Scientist: The target is an ABM domain-containing protein from Solirubrobacterales bacterium: MAVGLRIKFEGGTQEQYDALHSHMGVDQNPPQGLIFHSAGPIEGGWGVIDFWQSREAFDRFVQSRLQPALQELGDRTMQTPPDVREFPVHNITKP

The starting nanobody, numbered sequentially along the chain, is: EVQLVESGGGLVQAGGSLRLSCVASGIHVFFSELAWYRQPPGNERDWVATIYGLSIDYADSVKGRFTVSRDNAKNTLYLQMNSLEPEDTATYYCWDEDNKIWGQGTLVTVSS

A model of the two together, with the target as the first chain:
């Protein structure tokens, strides 16, 4: 089942996000199972809205790419885990 | 909703090793503040270790012998226990700090 994720990095900045995003090479090598990724500033930090083909696809991405990237970058990126809120995707409409 | 299910407990001789598992549902183990606690027979629950993102903290009594890890792909938290002593005999619990949820526990008995 496809899932939507609402992600908030408290105190996160564009510079921190850009370092993480470019380090993982997501634009050049999108993760298996990613449907759509969006990111931008929100009140109090940095926001991400994702859609994935399954919860398991997201979990594999966290294991294989996100966690190692956070370890390597250290204080060059967000230091605390984000707030992650999942919802099941009933419908996707594409233009 | 949030569920935590521990497994891997059993009987082991002193000096031995054992790995406990905590399978989570309704949360993401990487993004949650999770902990291991243990309750020796006839005693209160004692904190063992906490993991939150990349940060892991251990109680002094287990440092160097116990290791917490995760498999994010399986949404599972682990406790690797080495150099076990009879004093490590307890029911071990997984705890979700954000939701205030305990697992059902898994019994570890260390015999001399």
């Amino acid at each position: 089942m496809a899932v939507g994720l609402r992600i908030k990095f408290e105190g996160g900045t564009q510079e921190q996000y850009d370092a993480l995003h470019s380090h993982m090479g997501v634009d050049q090598n999108p993760p298996q199972g990613l449907i759509f990724h969006s990111a931008g500033p929100i009140e109090g930090g940095w926001g991400v809205i994702d859609f994935w083909q399954s919860r398991e696809a997201f979990d594999r991405f966290v294991q294989s790419r996100l966690q190692p990237a956070l370890q390597e970058l250290g204080d060059r990126t967000m230091q605390t885990p984000p707030d992650v809120r999942e919802f099941p995707v009933h419908n996707i409409t594409k233009p | 909703e949030v569920q935590l299910v521990e497994s891997g407990g059993g009987l082991v001789q002193a000096g031995g090793s054992l790995r406990l598992s905590c399978v989570a549902s309704g949360i993401h183990v990487f993004f949650s503040e999770l902990a291991w606690y243990r309750q020796p027979p006839g005693n209160e629950r004692d904190w063992v270790a906490t993991i939150y993102g990349l940060s892991i903290d251990y109680a002094d009594s287990v440092k160097g012998r116990f290791t917490v890890s995760r498999d994010n792909a399986k949404n599972t938290l682990y406790l690797q226990m080495n150099s076990l002593e009879p004093e490590d005999t307890a029911t071990y619990y997984c705890w979700d700090e954000d939701n205030k949820i305990w697992g059902q526990g898994t019994l570890v008995t260390v015999s001399s």

All structures and effects here are model predictions, untested by experiment.

Would F31R/G53D count as affinity-maturing?

Colleague: No, predicted affinity erodes sharply. The binder's Phe31, in CDR1, packs against the target's Phe58, Val62, Leu66, Pro82 and Val84, while Gly53, in CDR2, just grazes Pro81. The variant has no reliable pose. Charges plausibly suit this nonpolar surface poorly, though neither mutation can be singled out.

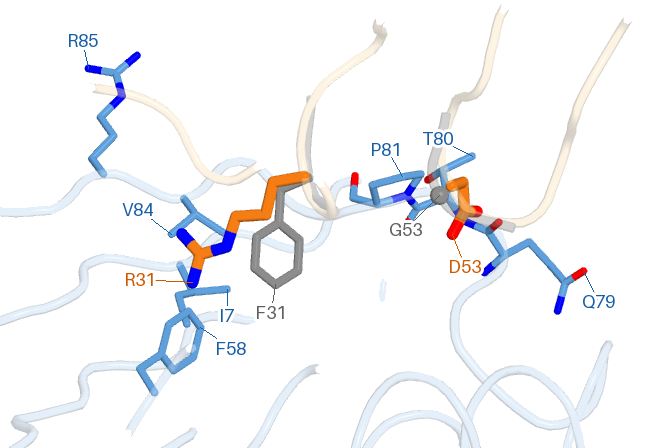
F31R/G53D overlaid on the earlier pose near Phe58, Pro81 and Val84, with old side chains gray, new ones orange and target residues blue. In every panel, a dashed line is a polar contact in that particular model; the text follows the consensus of the predictions, so the two can differ.

Scientist: Is G53W/K100D expected to enhance or reduce affinity?

Colleague: It is expected to enhance it greatly, and becomes the working design. Where glycine offered almost nothing, Trp53 lies against the target's Leu70 and the Gln79 to Pro82 loop, and hydrogen-bonds to the Met78 backbone. The binder's Leu54 lets go of Gln71. Position 100, in CDR3, makes no lasting contact either way, so tryptophan is the likelier cause, although the two mutations aren't separated.

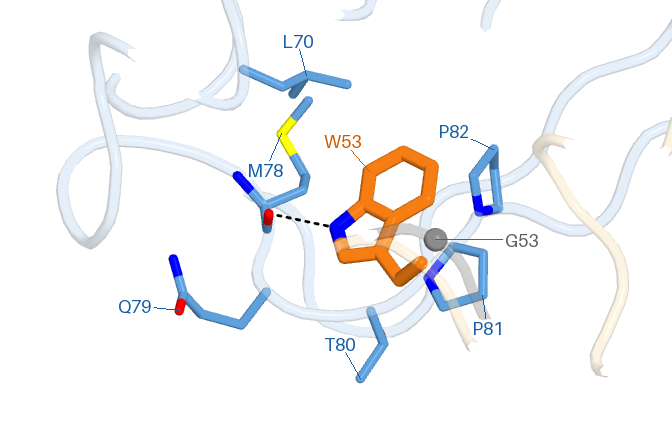
G53W with the target's Leu70 and Met78 through Pro82.

Scientist: Is it true that F30Y/Y52D binds more poorly than the working design?

Colleague: Yes, far more poorly, according to the prediction. The binder's Phe30, in CDR1, rests on the target's helical residues Val62, Leu66, Gln67 and Leu70, and Tyr52, in CDR2, rests on Pro81. The variant adds a hydroxyl at one site and a charge at the other, and its placement is too uncertain to say which matters.

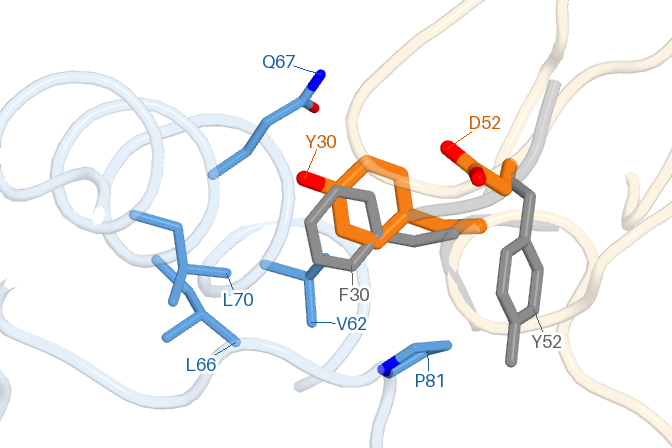
F30Y/Y52D with the target's Val62, Leu66, Gln67, Leu70 and Pro81.

Scientist: Should I expect F31Y to leave binding intact or change it?

Colleague: Expect a large change for the worse. Tyr31 keeps Pro82 and Val84 and reaches Pro81, but loses Phe58, Val62 and Leu66. The binder's Ile27 and His28 also lose hydrogen bonds to Arg55 and Glu86, though its Arg70 gains one to Gln67. The hydroxyl probably fits badly in the nonpolar pocket, unsettling CDR1.

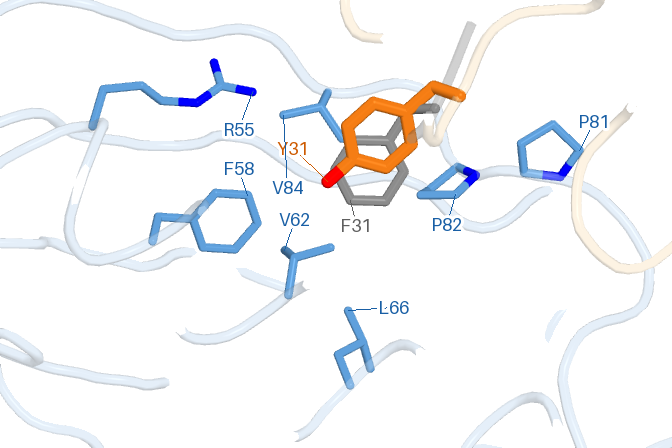
F31Y with the target's Arg55, Phe58, Val62, Leu66, Pro81, Pro82 and Val84.

Scientist: Does L54F disrupt association with the target?

Colleague: No, predicted association is about the same, so Leu54 stays. In CDR2, leucine touches the target's Leu70, and phenylalanine adds Gln67 and Gln71. Meanwhile, the binder's Trp53 shifts its hydrogen bond from the Met78 backbone to that of Gln79, and His28 loses its bond to Glu86. Touching more residues brings no clear net gain.

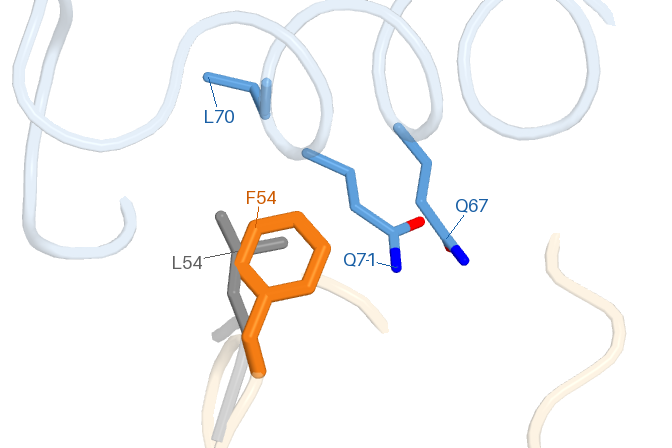
L54F with the target's Gln67, Leu70 and Gln71.

Scientist: Does F31P make this a weaker binder?

Colleague: Yes, much weaker in the model. Proline contacts only the target's Pro81 and Pro82, abandoning Phe58, Val62, Leu66 and Val84. The binder's Ile27 and His28 again lose their hydrogen bonds to Arg55 and Glu86. Proline's small ring presumably cannot fill the space, and it may constrain the loop.

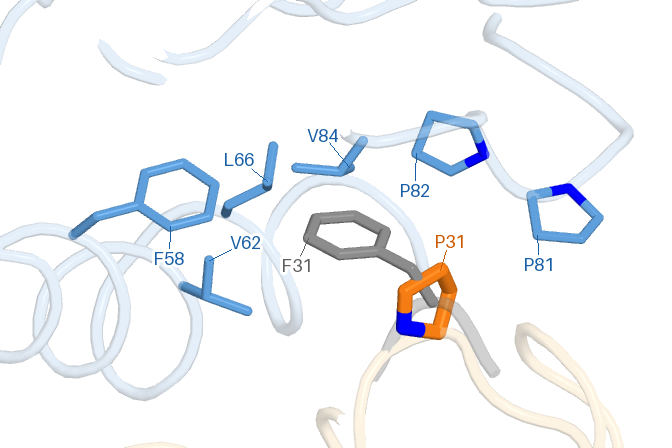
F31P with the target's Phe58, Val62, Leu66, Pro81, Pro82 and Val84.

Scientist: Would Y52E mature affinity?

Colleague: No, computed affinity stays roughly flat, and Tyr52 is kept. Glutamate packs against the target's Pro81 just as tyrosine does, which suggests that this contact needs no aromatic ring and can tolerate a charge.

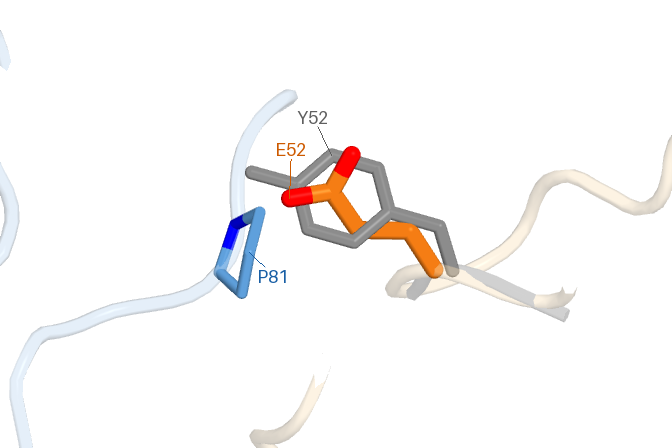
Y52E beside the target's Pro81.

Scientist: Is H28F likely to enhance or reduce affinity?

Colleague: It is predicted to enhance it, and joins the working design. The binder's His28, in CDR1, hydrogen-bonds to the target's Arg55 and Glu86 and packs against Arg55 and Phe58. Phenylalanine gives up those bonds but packs against all three, plus Val84, while the binder's Phe31 loses Val62. Nonpolar coverage seems worth more here than the hydrogen bonds, which compete with water.

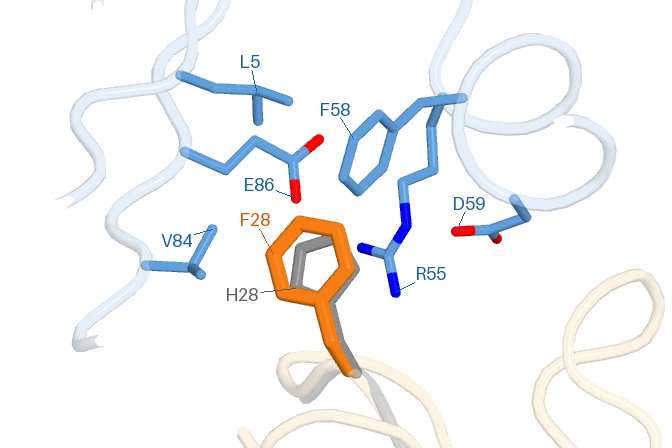
H28F with the target's Leu5, Arg55, Phe58, Val84 and Glu86.

Scientist: Am I right that F30Y alone binds more poorly?

Colleague: Yes, predicted binding is far poorer. Tyr30 keeps the target's Val62, Gln67 and Leu70 but loses Leu66, and the binder's Leu54 comes away from Leu70. The only addition is a hydroxyl, so I infer that this snug, largely nonpolar site accommodates it badly.

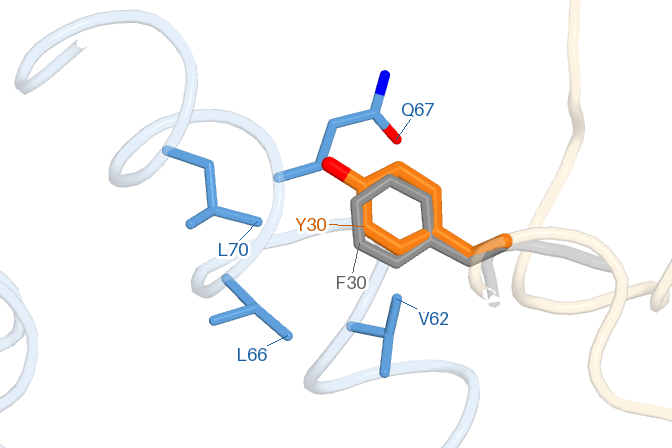
F30Y with the target's Val62, Leu66, Gln67 and Leu70.

Scientist: Should I expect I27L/F31L to preserve binding or alter it?

Colleague: Expect it to become much worse. The binder's Ile27 bonds to the target's Arg55 through its backbone, and Phe31 sits against Phe58, Leu66, Pro82 and Val84. No dependable pose emerges with the two leucines. Leucine may be nonpolar yet unable to replace the flat ring at 31, but I27L could contribute too.

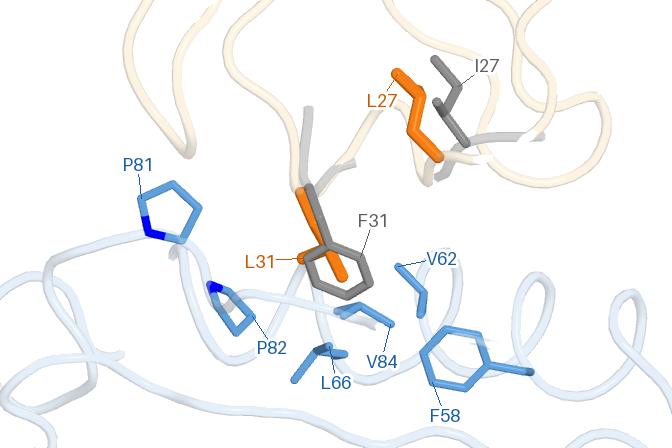
I27L/F31L near the target's Phe58, Val62, Leu66, Pro82 and Val84.

Scientist: Does F28L disrupt association?

Colleague: Yes, predicted association is badly disrupted. Leu28 holds on to the target's Arg55 and Val84 but loses Phe58 and Glu86, and the binder's Phe31 regaining Val62 doesn't compensate. Leucine's shorter, branched shape apparently cannot span the patch as the ring does.

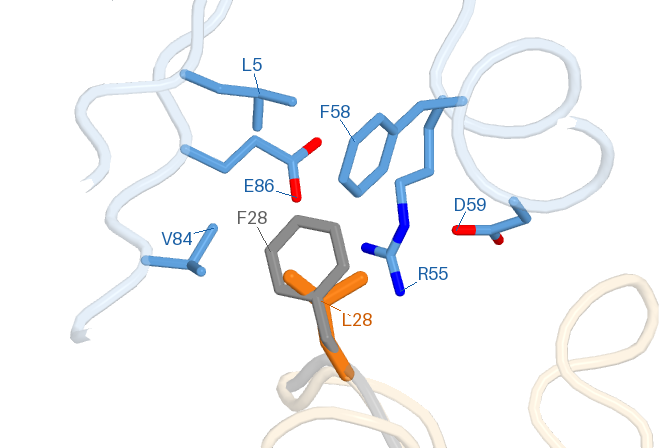
F28L with the target's Arg55, Phe58, Val84 and Glu86.

Scientist: Could you tell me whether F30Y/W53F weakens the binder?

Colleague: Yes, it is modelled as far weaker. Tyr30 again loses the target's Leu66, and the binder's Leu54 trades Leu70 for Gln79. Phe53 keeps tryptophan's packing partners but lacks the ring NH to bond with the Met78 backbone. Since F30Y is so costly alone, the effect of W53F remains unclear.

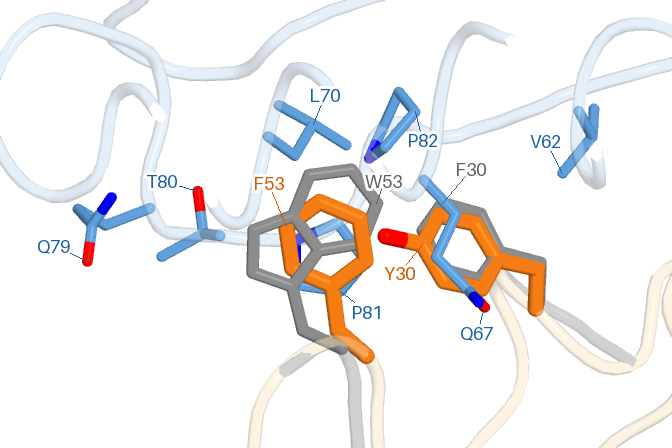
F30Y/W53F with the target's Val62, Gln67, Leu70 and Gln79 through Pro82.

Scientist: Would you consider I27T/F30Y affinity-maturing?

Colleague: No, computed affinity drops steeply. Thr27 keeps the hydrogen bond to the target's Arg55, as a backbone interaction allows. Tyr30 repeats its pattern, losing Leu66 while the binder's Leu54 loses Leu70. That could account for the drop, and threonine offers no rescue.

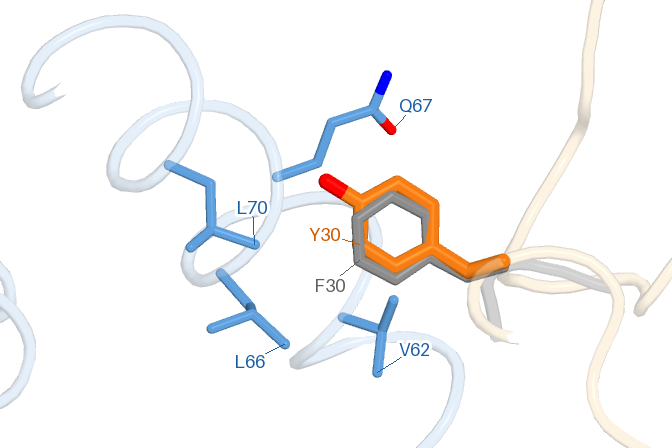
The F30Y mutation of I27T/F30Y, with the target's Val62, Leu66, Gln67 and Leu70.

Scientist: Is F30S/W53V expected to raise or lower affinity?

Colleague: It is expected to lower it greatly. Small side chains replace the binder's Phe30, which covers the target's helical surface from Val62 to Leu70, and Trp53, which bridges Leu70 and the Met78 to Pro82 loop. The model finds no convincing pose. Lost packing is a plausible reason, though each mutation's share is unknown.

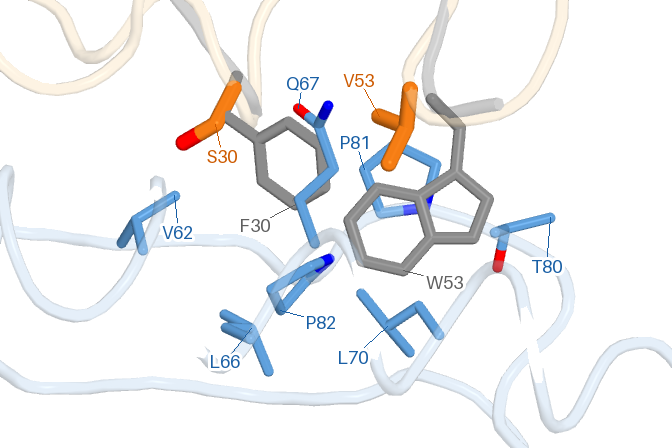
F30S/W53V overlaid on the earlier pose near the target's Val62, Leu66, Leu70 and Pro81.

Scientist: Is it true that F30R binds more poorly than the working design?

Colleague: Yes, the prediction is far poorer. Phenylalanine packs against the target's Val62, Leu66, Gln67 and Leu70, whereas the arginine variant cannot be placed with confidence. Burying a charge among valine and leucines is probably costly, consistent with tyrosine's difficulty here.

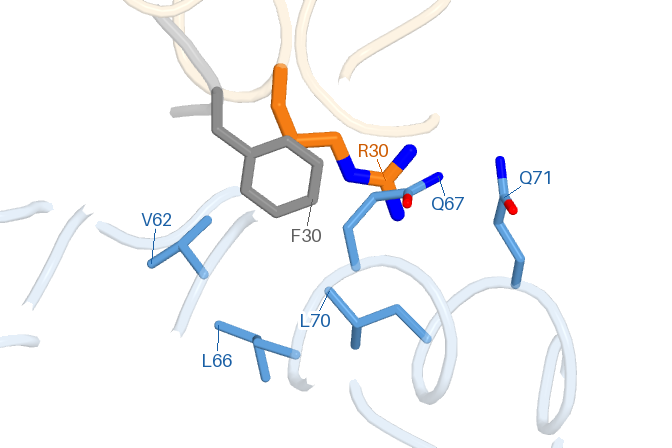
F30R with the target's Val62, Leu66, Gln67, Leu70 and Gln71.

Scientist: Should F28N/F31N leave binding intact or change it?

Colleague: It should change it greatly for the worse, by the model's estimate. The binder's two rings share the target's Phe58 and Val84, and with asparagines there is no trustworthy pose. Small polar amides likely cover that hydrophobic patch poorly, though their separate effects aren't resolved.

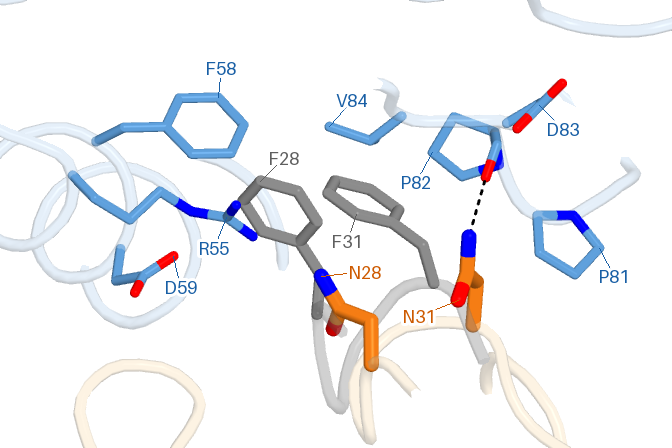
F28N/F31N with the target's Arg55, Phe58, Pro82 and Val84.

Scientist: Does F28M disrupt association?

Colleague: Yes, predicted association falls, though less than with leucine, so Phe28 stays. Methionine reaches the same target residues, Arg55, Phe58, Val84 and Glu86, and the binder's Phe31 regains Val62. The contacts alone don't explain the loss; perhaps a flexible chain packs less well than a rigid ring.

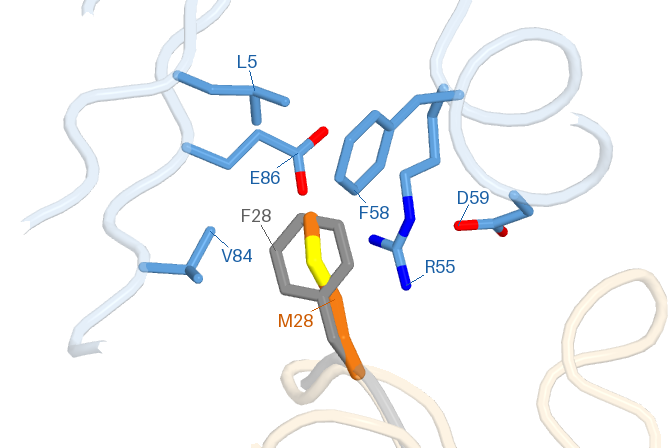
F28M with the target's Arg55, Phe58, Val84 and Glu86.

Scientist: Which design comes out best overall?

Colleague: The one carrying H28F/G53W/K100D, which has a confidently modelled interface and is predicted to bind far better than the starting nanobody: EVQLVESGGGLVQAGGSLRLSCVASGIFVFFSELAWYRQPPGNERDWVATIYWLSIDYADSVKGRFTVSRDNAKNTLYLQMNSLEPEDTATYYCWDEDNDIWGQGTLVTVSS

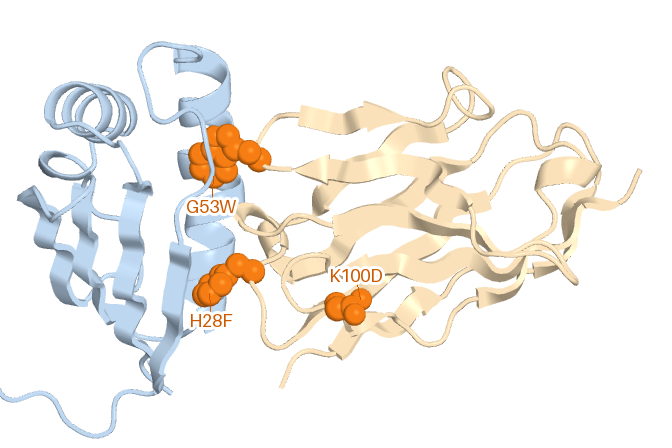
The final complex, target pale blue and binder pale orange, with side chains that differ from the start as orange spheres.

Scientist: What does this target want from a binder?

Colleague: The predictions favor aromatic side chains across its largely nonpolar face. In CDR1, they favor Phe28 against the target's Arg55, Phe58, Val84 and Glu86; Phe30 against Val62, Leu66, Gln67 and Leu70; and Phe31 against Phe58, Leu66, Pro82 and Val84. In CDR2, the favored design has Trp53 spanning Leu70 and the neighboring loop and bonding to its backbone, though it arrives together with Asp100.

The binder's position 52 tolerates glutamate, and 54 tolerates phenylalanine. Ile27 supplies a backbone hydrogen bond to Arg55. In the framework, Asn72 bonds to Gln63 and Gln67 and Ala73 packs against Arg60 and Gln63, but neither is varied.

The predictions argue against shrinking the three CDR1 phenylalanines or making them polar or charged. At 30 and 31, even tyrosine's single hydroxyl is best avoided.